The target is a DUF7344 domain-containing protein from Natrinema.

Target sequence: MTDSTAKQRASIPSDSVLSAVASEHRRAVLRSLDRSDENAIAVSALTELVAKALRNGAVPDDERRRIRTALHHIHLPKLEDFGLLSYDIETGQVRAATGGLDADLRALIMPHDIRE

Starting antibody Fv, numbered sequentially along each chain: VH: EVQLQESGPSLVKPSQTLSLTCSVTGDSVTNKIWSWIRKFPGNKLEYMGYISLLGSTYYHPSLKSRISITRDTSKNQYYLQLNSVTTEDTATYYCASLSKGVWGAGTTVTVSS VL: DIVLTQSPATLSVTPGDSVSLSCRASQSVKTYLHWYQQKSHESPRLLIKYASTRLSGIPSRFSGSGSGTDFTLSINSVETEDFGMYFCQQNKNSLVTFGGGTKLEIK

This is the structural model for those sequences.
Amino acid sequence: MTDSTAKQRASIPSDSVLSAVASEHRRAVLRSLDRSDENAIAVSALTELVAKALRNGAVPDDERRRIRTALHHIHLPKLEDFGLLSYDIETGQVRAATGGLDADLRALIMPHDIRE
Amino acid sequence: EVQLQESGPSLVKPSQTLSLTCSVTGDSVTNKIWSWIRKFPGNKLEYMGYISLLGSTYYHPSLKSRISITRDTSKNQYYLQLNSVTTEDTATYYCASLSKGVWGAGTTVTVSS
Amino acid sequence: DIVLTQSPATLSVTPGDSVSLSCRASQSVKTYLHWYQQKSHESPRLLIKYASTRLSGIPSRFSGSGSGTDFTLSINSVETEDFGMYFCQQNKNSLVTFGGGTKLEIK
Repeated sequence: MTDSTAKQRASIPSDSVLSAVASEHRRAVLRSLDRSDENAIAVSALTELVAKALRNGAVPDDERRRIRTALHHIHLPKLEDFGLLSYDIETGQVRAATGGLDADLRALIMPHDIRE
Repeated sequence: EVQLQESGPSLVKPSQTLSLTCSVTGDSVTNKIWSWIRKFPGNKLEYMGYISLLGSTYYHPSLKSRISITRDTSKNQYYLQLNSVTTEDTATYYCASLSKGVWGAGTTVTVSS
Repeated sequence: DIVLTQSPATLSVTPGDSVSLSCRASQSVKTYLHWYQQKSHESPRLLIKYASTRLSGIPSRFSGSGSGTDFTLSINSVETEDFGMYFCQQNKNSLVTFGGGTKLEIK
């Protein structure tokens, strides 16, 4: 019997958890941090990774700026409040709160089309 | 402001089950990864495990046959159950949010006949 | 398991001295290394997160450095309230581990 279902304890996520990962921006941030070999990522570099995840291609400069602004004012603070990352505004560095995500949370942040 | 407080028995007999409660105020028990840590006589700290935002758990490999961490969202509490205790389980038990660096005051449990 | 080895086990100093406490990991933890102070009859207090980031409210005499396997907590000009136990902790993976501690005591 292959029991890879430690996540069978998976419960219905709370409204707070669902809110934290409801945004594709926030899921893309978490995926970018999870896949990075670097301990921390500059917010400018993270913006590029998120922009590419959202557009599947070239991103206009004005949209890139809007994404960076949304990360700075909305998404990074919200993820930090949940304890999922640390955002140092003074240095512009973002890092995952731990060296890895648990499997259930990783599954929730996969792109919507892939998870279907 | 997040605050954590442990409660439970101070004395448990060998072979019985140790049951502890962590009461969380200032945050929801579903909003963080919540941990149990114990400190043995001699100041050795041992991470016991966590319950995640989604309710999934992780347990220290040496404890996984005896440990259970659960929560009750309506009471805003999470729990430690440690089965078949021995005198080697005598320790001060802490609940904590490691990401926030917030720990409860700790509760000392003695396992003795 | 990632083993954290702290040295020295005990450090006896006079207030005003500057000291360094060592934590060595058995394998790289990158910068997922944190420092705690625990005084008698108190719960642990987080001082430094991610090797070098001091928490708000922690005096500037505390600083941390290092990455990978070798980490240092420095205390410049030790004050009487600084005596107690110091632990390092890593969370590079789900199995969180703690060092054995360094006792900072008055000479």

All structures and binding effects here are model predictions, and experiments might show something different.

## Trial 1: Light-chain Tyr32

Light-chain p.Tyr32Arg replaces an aromatic ring in CDR-L1 with a flexible, positive side chain. The starting design, which is the current lead, cannot be placed reliably on the target, so the tyrosine has no known partners. The variant underperforms in silico. Its placement is also uncertain, leaving no contacts to explain the decline.

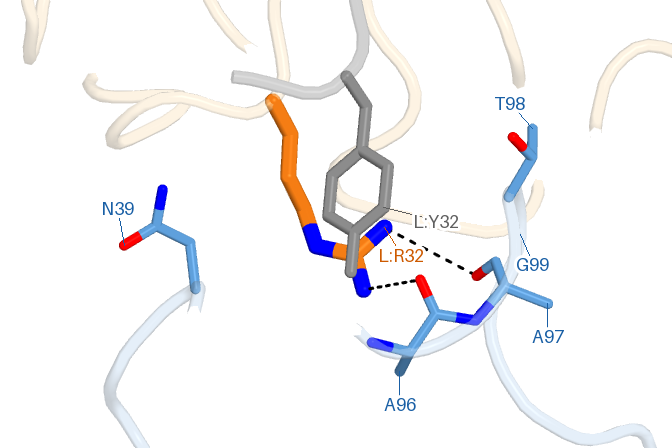
Light-chain p.Tyr32Arg with target Asn39 and Ala96 to Gly99, the old side chain in gray, the new one in orange and target residues in blue. Each close-up shows one of several predicted models, with close polar atoms joined by dashes; only those that persist from model to model count as bonds in the text.

## Trial 2: Heavy-chain Ser52, light-chain Tyr32 and Tyr50

Heavy-chain p.Ser52Asp adds an acid to CDR-H2, while light-chain p.Tyr32Leu and p.Tyr50Leu remove rings from CDR-L1 and CDR-L2. None of the original residues has an assignable contact. The modelled interaction gets weaker. The complex remains unresolved, and the loss cannot be traced to one mutation.

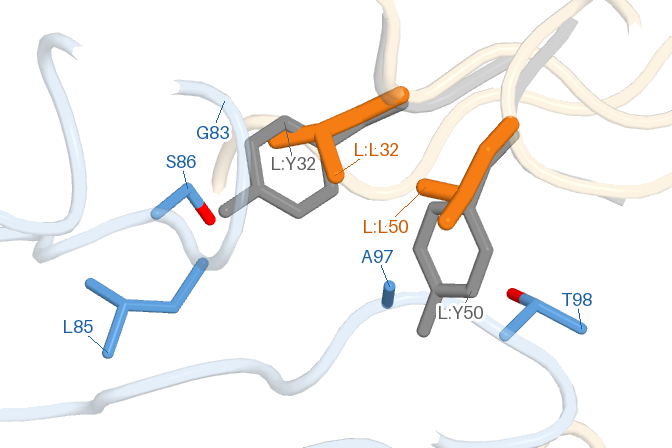
Light-chain p.Tyr32Leu and p.Tyr50Leu with target Gly83, Leu85, Ser86, Ala97 and Thr98, the old binder laid onto the new pose.

## Trial 3: Heavy-chain Thr30 and Ser99

Heavy-chain p.Thr30Lys in CDR-H1 and p.Ser99Gln in CDR-H3 lengthen two small hydroxyl side chains whose partners are unknown. By the model, this design is less likely to bind. The longer reach brings no dependable binding mode, so the cause stays open.

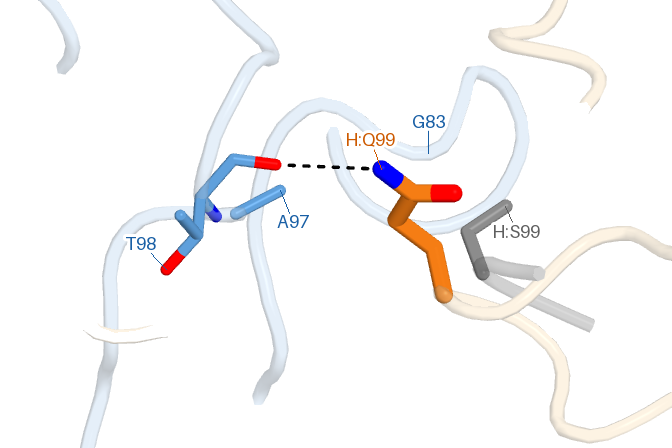
Heavy-chain p.Ser99Gln with target Gly83, Ala97 and Thr98.

## Trial 4: Light-chain Thr31

Light-chain p.Thr31Ile keeps a branched side chain in CDR-L1 but removes its hydroxyl, which has no established partner. The mutant underperforms the current lead in silico. Losing a hydrogen-bonding group could matter, but the docking is too uncertain to show it.

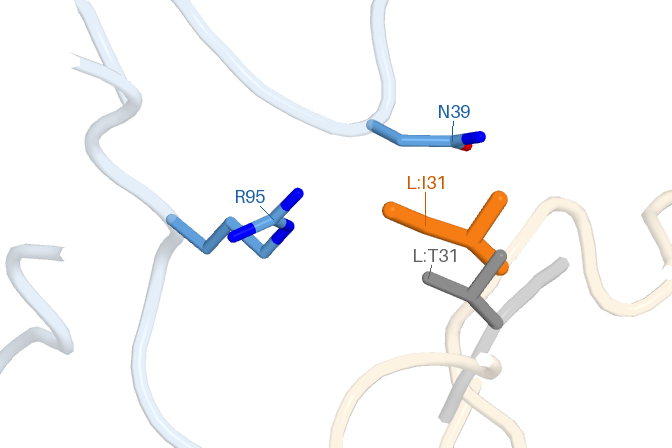
Light-chain p.Thr31Ile with target Asn39 and Arg95.

## Trial 5: Light-chain Tyr32

Light-chain p.Tyr32Leu now comes alone, with the tyrosine's contacts still undefined. The modelled interaction weakens, and the binder again finds no settled position. Since both arginine and leucine fall short, this position may favor an aromatic ring or its hydroxyl.

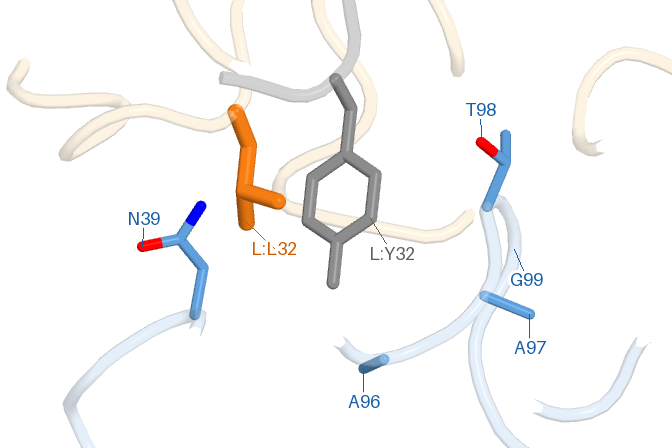
Light-chain p.Tyr32Leu with target Asn39 and Ala96 to Gly99.

## Trial 6: Heavy-chain Asn31 and Leu53

Heavy-chain p.Asn31Ile makes CDR-H1 more hydrophobic, and p.Leu53Met puts an unbranched side chain in CDR-H2. Neither original residue can be matched to a target partner. The pair makes binding less likely, by the model. No trustworthy interface emerges to show why.

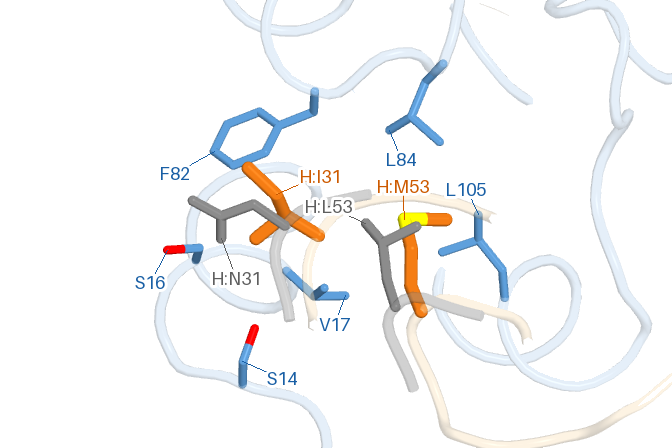
Heavy-chain p.Asn31Ile and p.Leu53Met with target Ser14, Ser16, Val17, Phe82, Leu84 and Leu105.

## Trial 7: Heavy-chain Trp34 and Ser99, light-chain Leu95

Heavy-chain p.Trp34Val removes a large ring from CDR-H1, heavy-chain p.Ser99Ile adds nonpolar bulk to CDR-H3, and light-chain p.Leu95Pro constrains CDR-L3. The old residues' contacts are unknown. In silico, the combination underperforms. It may disturb the loops themselves, though the unresolved complex offers no evidence.

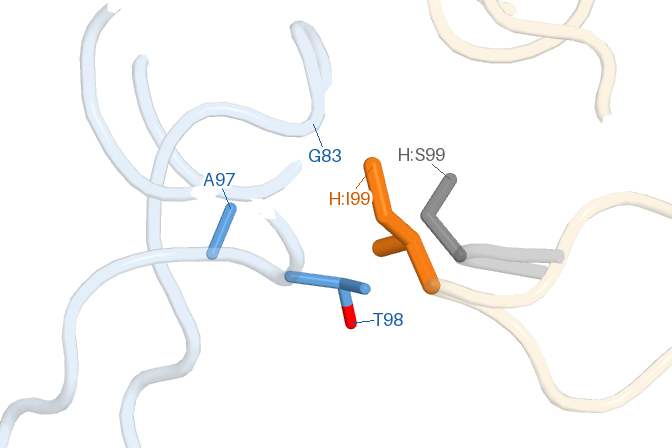
Heavy-chain p.Ser99Ile with target Gly83, Ala97 and Thr98.

## Trial 8: Light-chain Ser94

Light-chain p.Ser94Lys places a long, positive side chain in CDR-L3, where the serine has no identifiable partner. The modelled interaction gets much stronger, and this design becomes the current lead.

The binder now has a well-defined position, with light-chain Lys94 forming a salt bridge to Asp102 in a target loop. Lysine can reach a carboxylate and balance its charge, which serine cannot do. This pairing plausibly helps the antibody settle into one orientation.

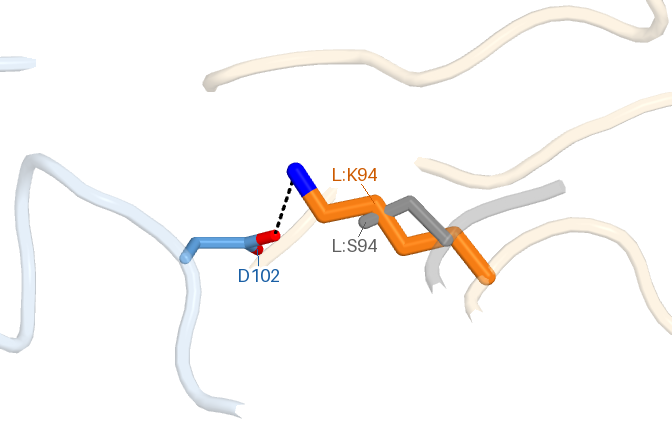
Light-chain p.Ser94Lys with target Asp102.

## Trial 9: Light-chain Thr31

Light-chain p.Thr31Asp introduces an acid where threonine only grazes target Asn39 and Arg95. The variant performs about the same in silico, and the current lead is kept.

The aspartate hydrogen-bonds to Asn39 and lies against Arg95, forming a salt bridge. Meanwhile, heavy-chain Ser99 loses contact with target Gly83, and light-chain Tyr32 with target Thr98. Those losses, or the cost of stripping water from the charges, may cancel the gain.

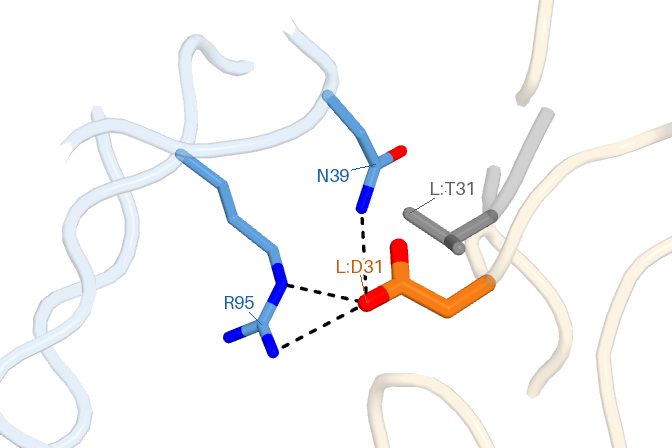
Light-chain p.Thr31Asp with target Asn39 and Arg95.

## Trial 10: Heavy-chain Lys32 and Ser99

Heavy-chain p.Lys32Arg and p.Ser99Asn enlarge neighbors at the interface. In the current lead, Lys32 of CDR-H1 hydrogen-bonds to the backbone of Asp81 in a target helix, and Ser99 rests against target Gly83. By the model, the double mutant is far less likely to bind.

The binder can no longer be placed with any certainty. Arginine's broad tip may fit poorly where lysine's compact one sits, but this trial cannot separate the two mutations.

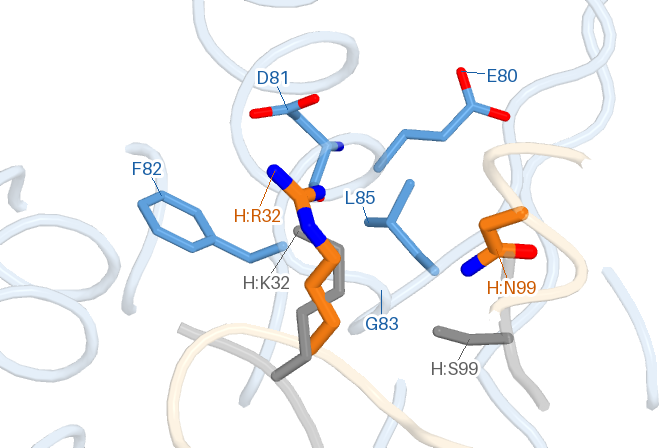
Heavy-chain p.Lys32Arg and p.Ser99Asn with target Glu80 to Gly83 and Leu85.

## Trial 11: Heavy-chain Thr30 and light-chain Asn91

Heavy-chain p.Thr30Ser trims a residue that touches and hydrogen-bonds to target Ser14. Light-chain p.Asn91Asp charges a CDR-L3 residue that hydrogen-bonds to the backbone of target Ala97 and, through its own backbone, to target Thr98. The design outperforms the current lead in silico, and both mutations are carried forward.

Heavy-chain Ser30 merely brushes target Ser14 and Val17. Light-chain Asp91 gives up the Ala97 bond but keeps the one to Thr98 and nestles against that residue. The binder also repositions. Light-chain Lys49 gains a salt bridge to target Glu80, and heavy-chain Ser56 replaces heavy-chain Tyr50 in bonding to target Asp102.

There are costs: heavy-chain Asn31 and Leu54 lose target Ser16 and Val17, respectively, and heavy-chain Asp27 approaches the like-charged target Asp81. The benefit may come from the overall rearrangement, and neither mutation can be credited alone.

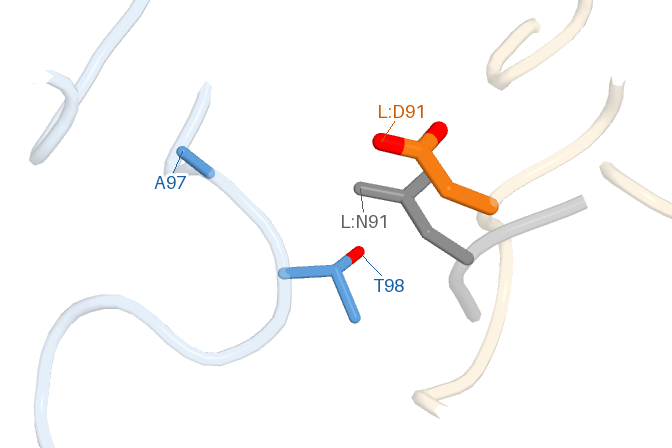
Light-chain p.Asn91Asp with target Ala97 and Thr98.

## Trial 12: Heavy-chain Ser99 and light-chain Thr31

Heavy-chain p.Ser99Asn is paired with light-chain p.Thr31Asp. The serine now only skims target Gly83, while the threonine touches target Asn39 and hydrogen-bonds to both it and Arg95. The modelled interaction is essentially unchanged, so neither mutation is kept.

Heavy-chain Asn99 meets Gly83 and hydrogen-bonds to its backbone. Light-chain Asp31 retains a bond to Asn39 and forms a salt bridge with Arg95. Because threonine already engages both partners, aspartate may simply exchange one adequate arrangement for another.

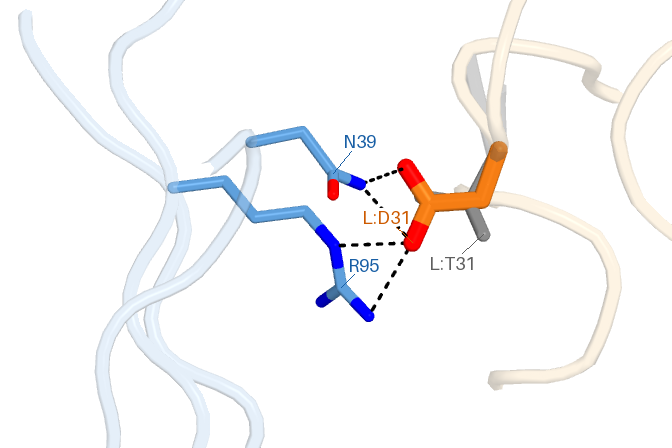
Light-chain p.Thr31Asp with target Asn39 and Arg95.

## Trial 13: Heavy-chain Leu53 and light-chain Asp91

Heavy-chain p.Leu53Val shortens a side chain that leans on target Leu84. Light-chain p.Asp91His puts a ring in the position that contacts target Thr98 and bonds to it through the backbone. The variant underperforms by a wide margin in silico.

The binder moves, and heavy-chain Val53 meets target Val17 and Leu105 instead. Light-chain His91 still touches Thr98, but without the hydrogen bond. Light-chain Lys49 loses its salt bridge to target Glu80, and light-chain Tyr32 its bond to the target Ala96 backbone.

Heavy-chain Leu54 gains contact with target Leu108, light-chain Tyr50 bonds to the target Ala97 backbone, and the close approach of heavy-chain Asp27 to target Asp81 ends. These gains apparently cannot replace the lost polar anchors. Either mutation could be responsible.

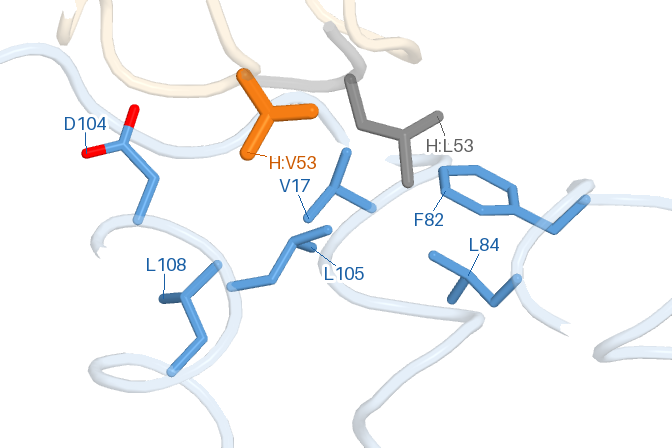
Heavy-chain p.Leu53Val with target Val17, Phe82, Leu84, Asp104, Leu105 and Leu108.

## Trial 14: Heavy-chain Ser99

Heavy-chain p.Ser99Asn is tested alone, replacing the serine that lightly touches target Gly83. By the model, binding is about as likely as before, and the current lead stands.

Asparagine again sits against Gly83 and bonds to its backbone, perhaps gaining little over the water it displaces. Its tolerance here points to heavy-chain Arg32 as the likelier problem in trial 10, although that trial had a different parent.

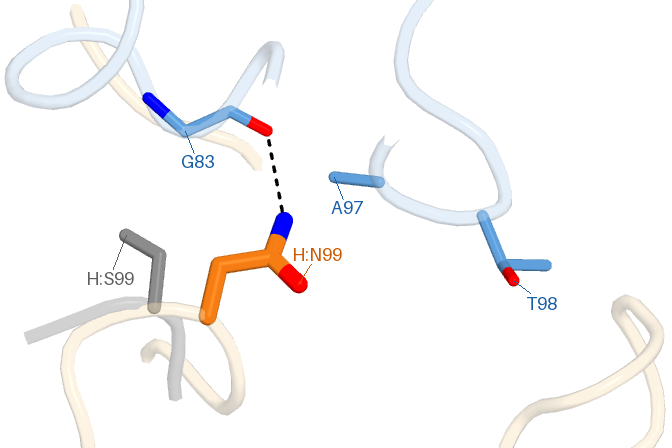
Heavy-chain p.Ser99Asn with target Gly83, Ala97 and Thr98.

## Trial 15: Heavy-chain Lys32, light-chain Thr31 and Asp91

Heavy-chain p.Lys32Arg joins light-chain p.Thr31Asp and p.Asp91Thr. The lysine lies against target Asp81, making a salt bridge and a hydrogen bond to its backbone. Light-chain Thr31 bonds to target Asn39 and Arg95, and light-chain Asp91 touches and bonds to target Thr98. The modelled interaction gets weaker.

Heavy-chain Arg32 keeps the polar links to Asp81 but loses the close fit. Light-chain Asp31 pairs with Arg95 and releases Asn39, while light-chain Thr91 retains only the backbone bond. As the binder shifts, heavy-chain Ile33 and Ser56 settle against target Gly99 and Asp102, respectively, and heavy-chain Asp27 leaves Asp81. Arginine is again a suspect, though it has never been tried alone.

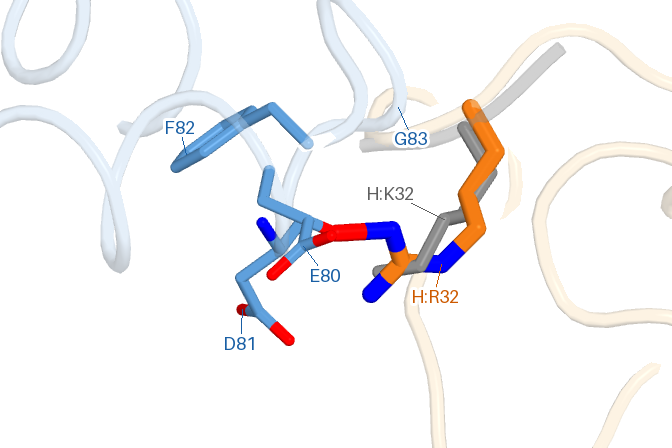
Heavy-chain p.Lys32Arg with target Glu80 to Gly83.

## Trial 16: Heavy-chain Ser30 and Ser99, light-chain Asp91

Heavy-chain p.Ser30Thr restores the original residue, alongside heavy-chain p.Ser99Asn and light-chain p.Asp91Thr. Ser30 has only glancing contact with target Ser14 and Val17, as does Ser99 with target Gly83. Asp91 contacts target Thr98 and bonds to it through the backbone. This combination outperforms the current lead in silico, and all three mutations are kept.

Heavy-chain Thr30 recovers its fit and hydrogen bond with Ser14. Heavy-chain Asn99 now bridges the backbones of Gly83 and Thr98 while resting on target Ala97, and light-chain Thr91 preserves the backbone bond to Thr98. Heavy-chain Leu54 and Lys100 gain hydrogen bonds to the backbones of target Ser11 and Glu80, respectively, while heavy-chain Ser56 loses its bond to target Asp102.

Since Asn99 alone makes no difference and Thr91 also appears in a poorer variant, the gain may lie in Thr30 or in the combination.

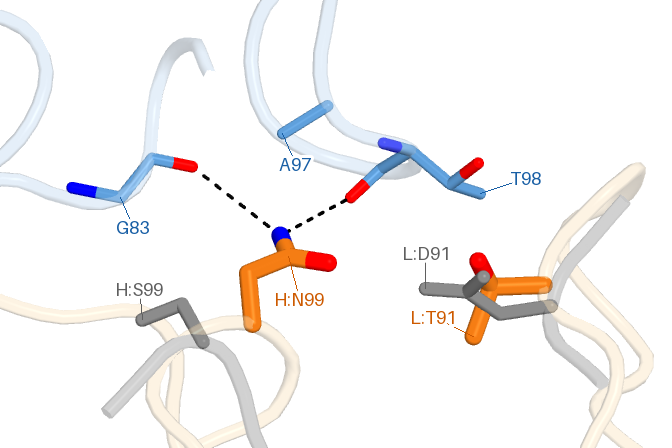
Heavy-chain p.Ser99Asn and light-chain p.Asp91Thr with target Gly83, Ala97 and Thr98.

## What the predictions favor

The trial 16 design is the best overall and is far more likely to bind than the start, by the model. It differs by heavy-chain p.Ser99Asn and light-chain p.Asn91Thr and p.Ser94Lys.

Final sequence: VH: EVQLQESGPSLVKPSQTLSLTCSVTGDSVTNKIWSWIRKFPGNKLEYMGYISLLGSTYYHPSLKSRISITRDTSKNQYYLQLNSVTTEDTATYYCASLNKGVWGAGTTVTVSS VL: DIVLTQSPATLSVTPGDSVSLSCRASQSVKTYLHWYQQKSHESPRLLIKYASTRLSGIPSRFSGSGSGTDFTLSINSVETEDFGMYFCQQTKNKLVTFGGGTKLEIK

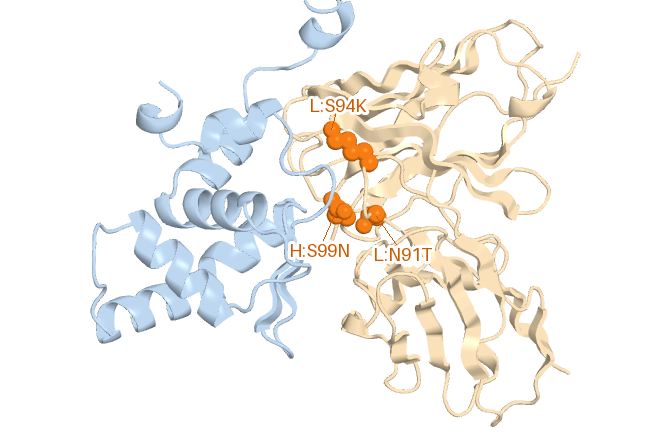
The final complex, with the target in pale blue, the binder in pale orange and side chains that differ from the start as orange spheres.

The predictions favor positive and hydrogen-bonding groups opposite the target's acids. Heavy-chain Lys32 pairs with Asp81, light-chain Lys49 pairs with Glu80, and heavy-chain Ser52 and Ser56 bond to Asp102 and Asp104. Light-chain Lys94 brings the clearest single gain, although its salt bridge is absent from the final interface. Heavy-chain Asp27 remains near Asp81, a possible repulsion that no trial addresses directly.

Hydrophobic contact comes from heavy-chain Leu53 against target Phe82 and Leu84, and heavy-chain Leu54 against target Pro13 and Leu105. Compact polar residues suit the target's loops: heavy-chain Thr30 at Ser14, heavy-chain Asn99 between Gly83 and Thr98, and light-chain Thr91 at Thr98. Along the target's strands, light-chain Tyr32 bonds to the Ala96 backbone and light-chain Tyr50 covers Ser86 and Arg95. Threonine suffices at light-chain position 31, where an added salt bridge brings no predicted gain.

The predictions argue against replacing light-chain Tyr32 with arginine or leucine, or light-chain Thr31 with isoleucine. More tentatively, since these mutations are only seen in combinations, they disfavor heavy-chain Arg32, heavy-chain Val53 and light-chain His91.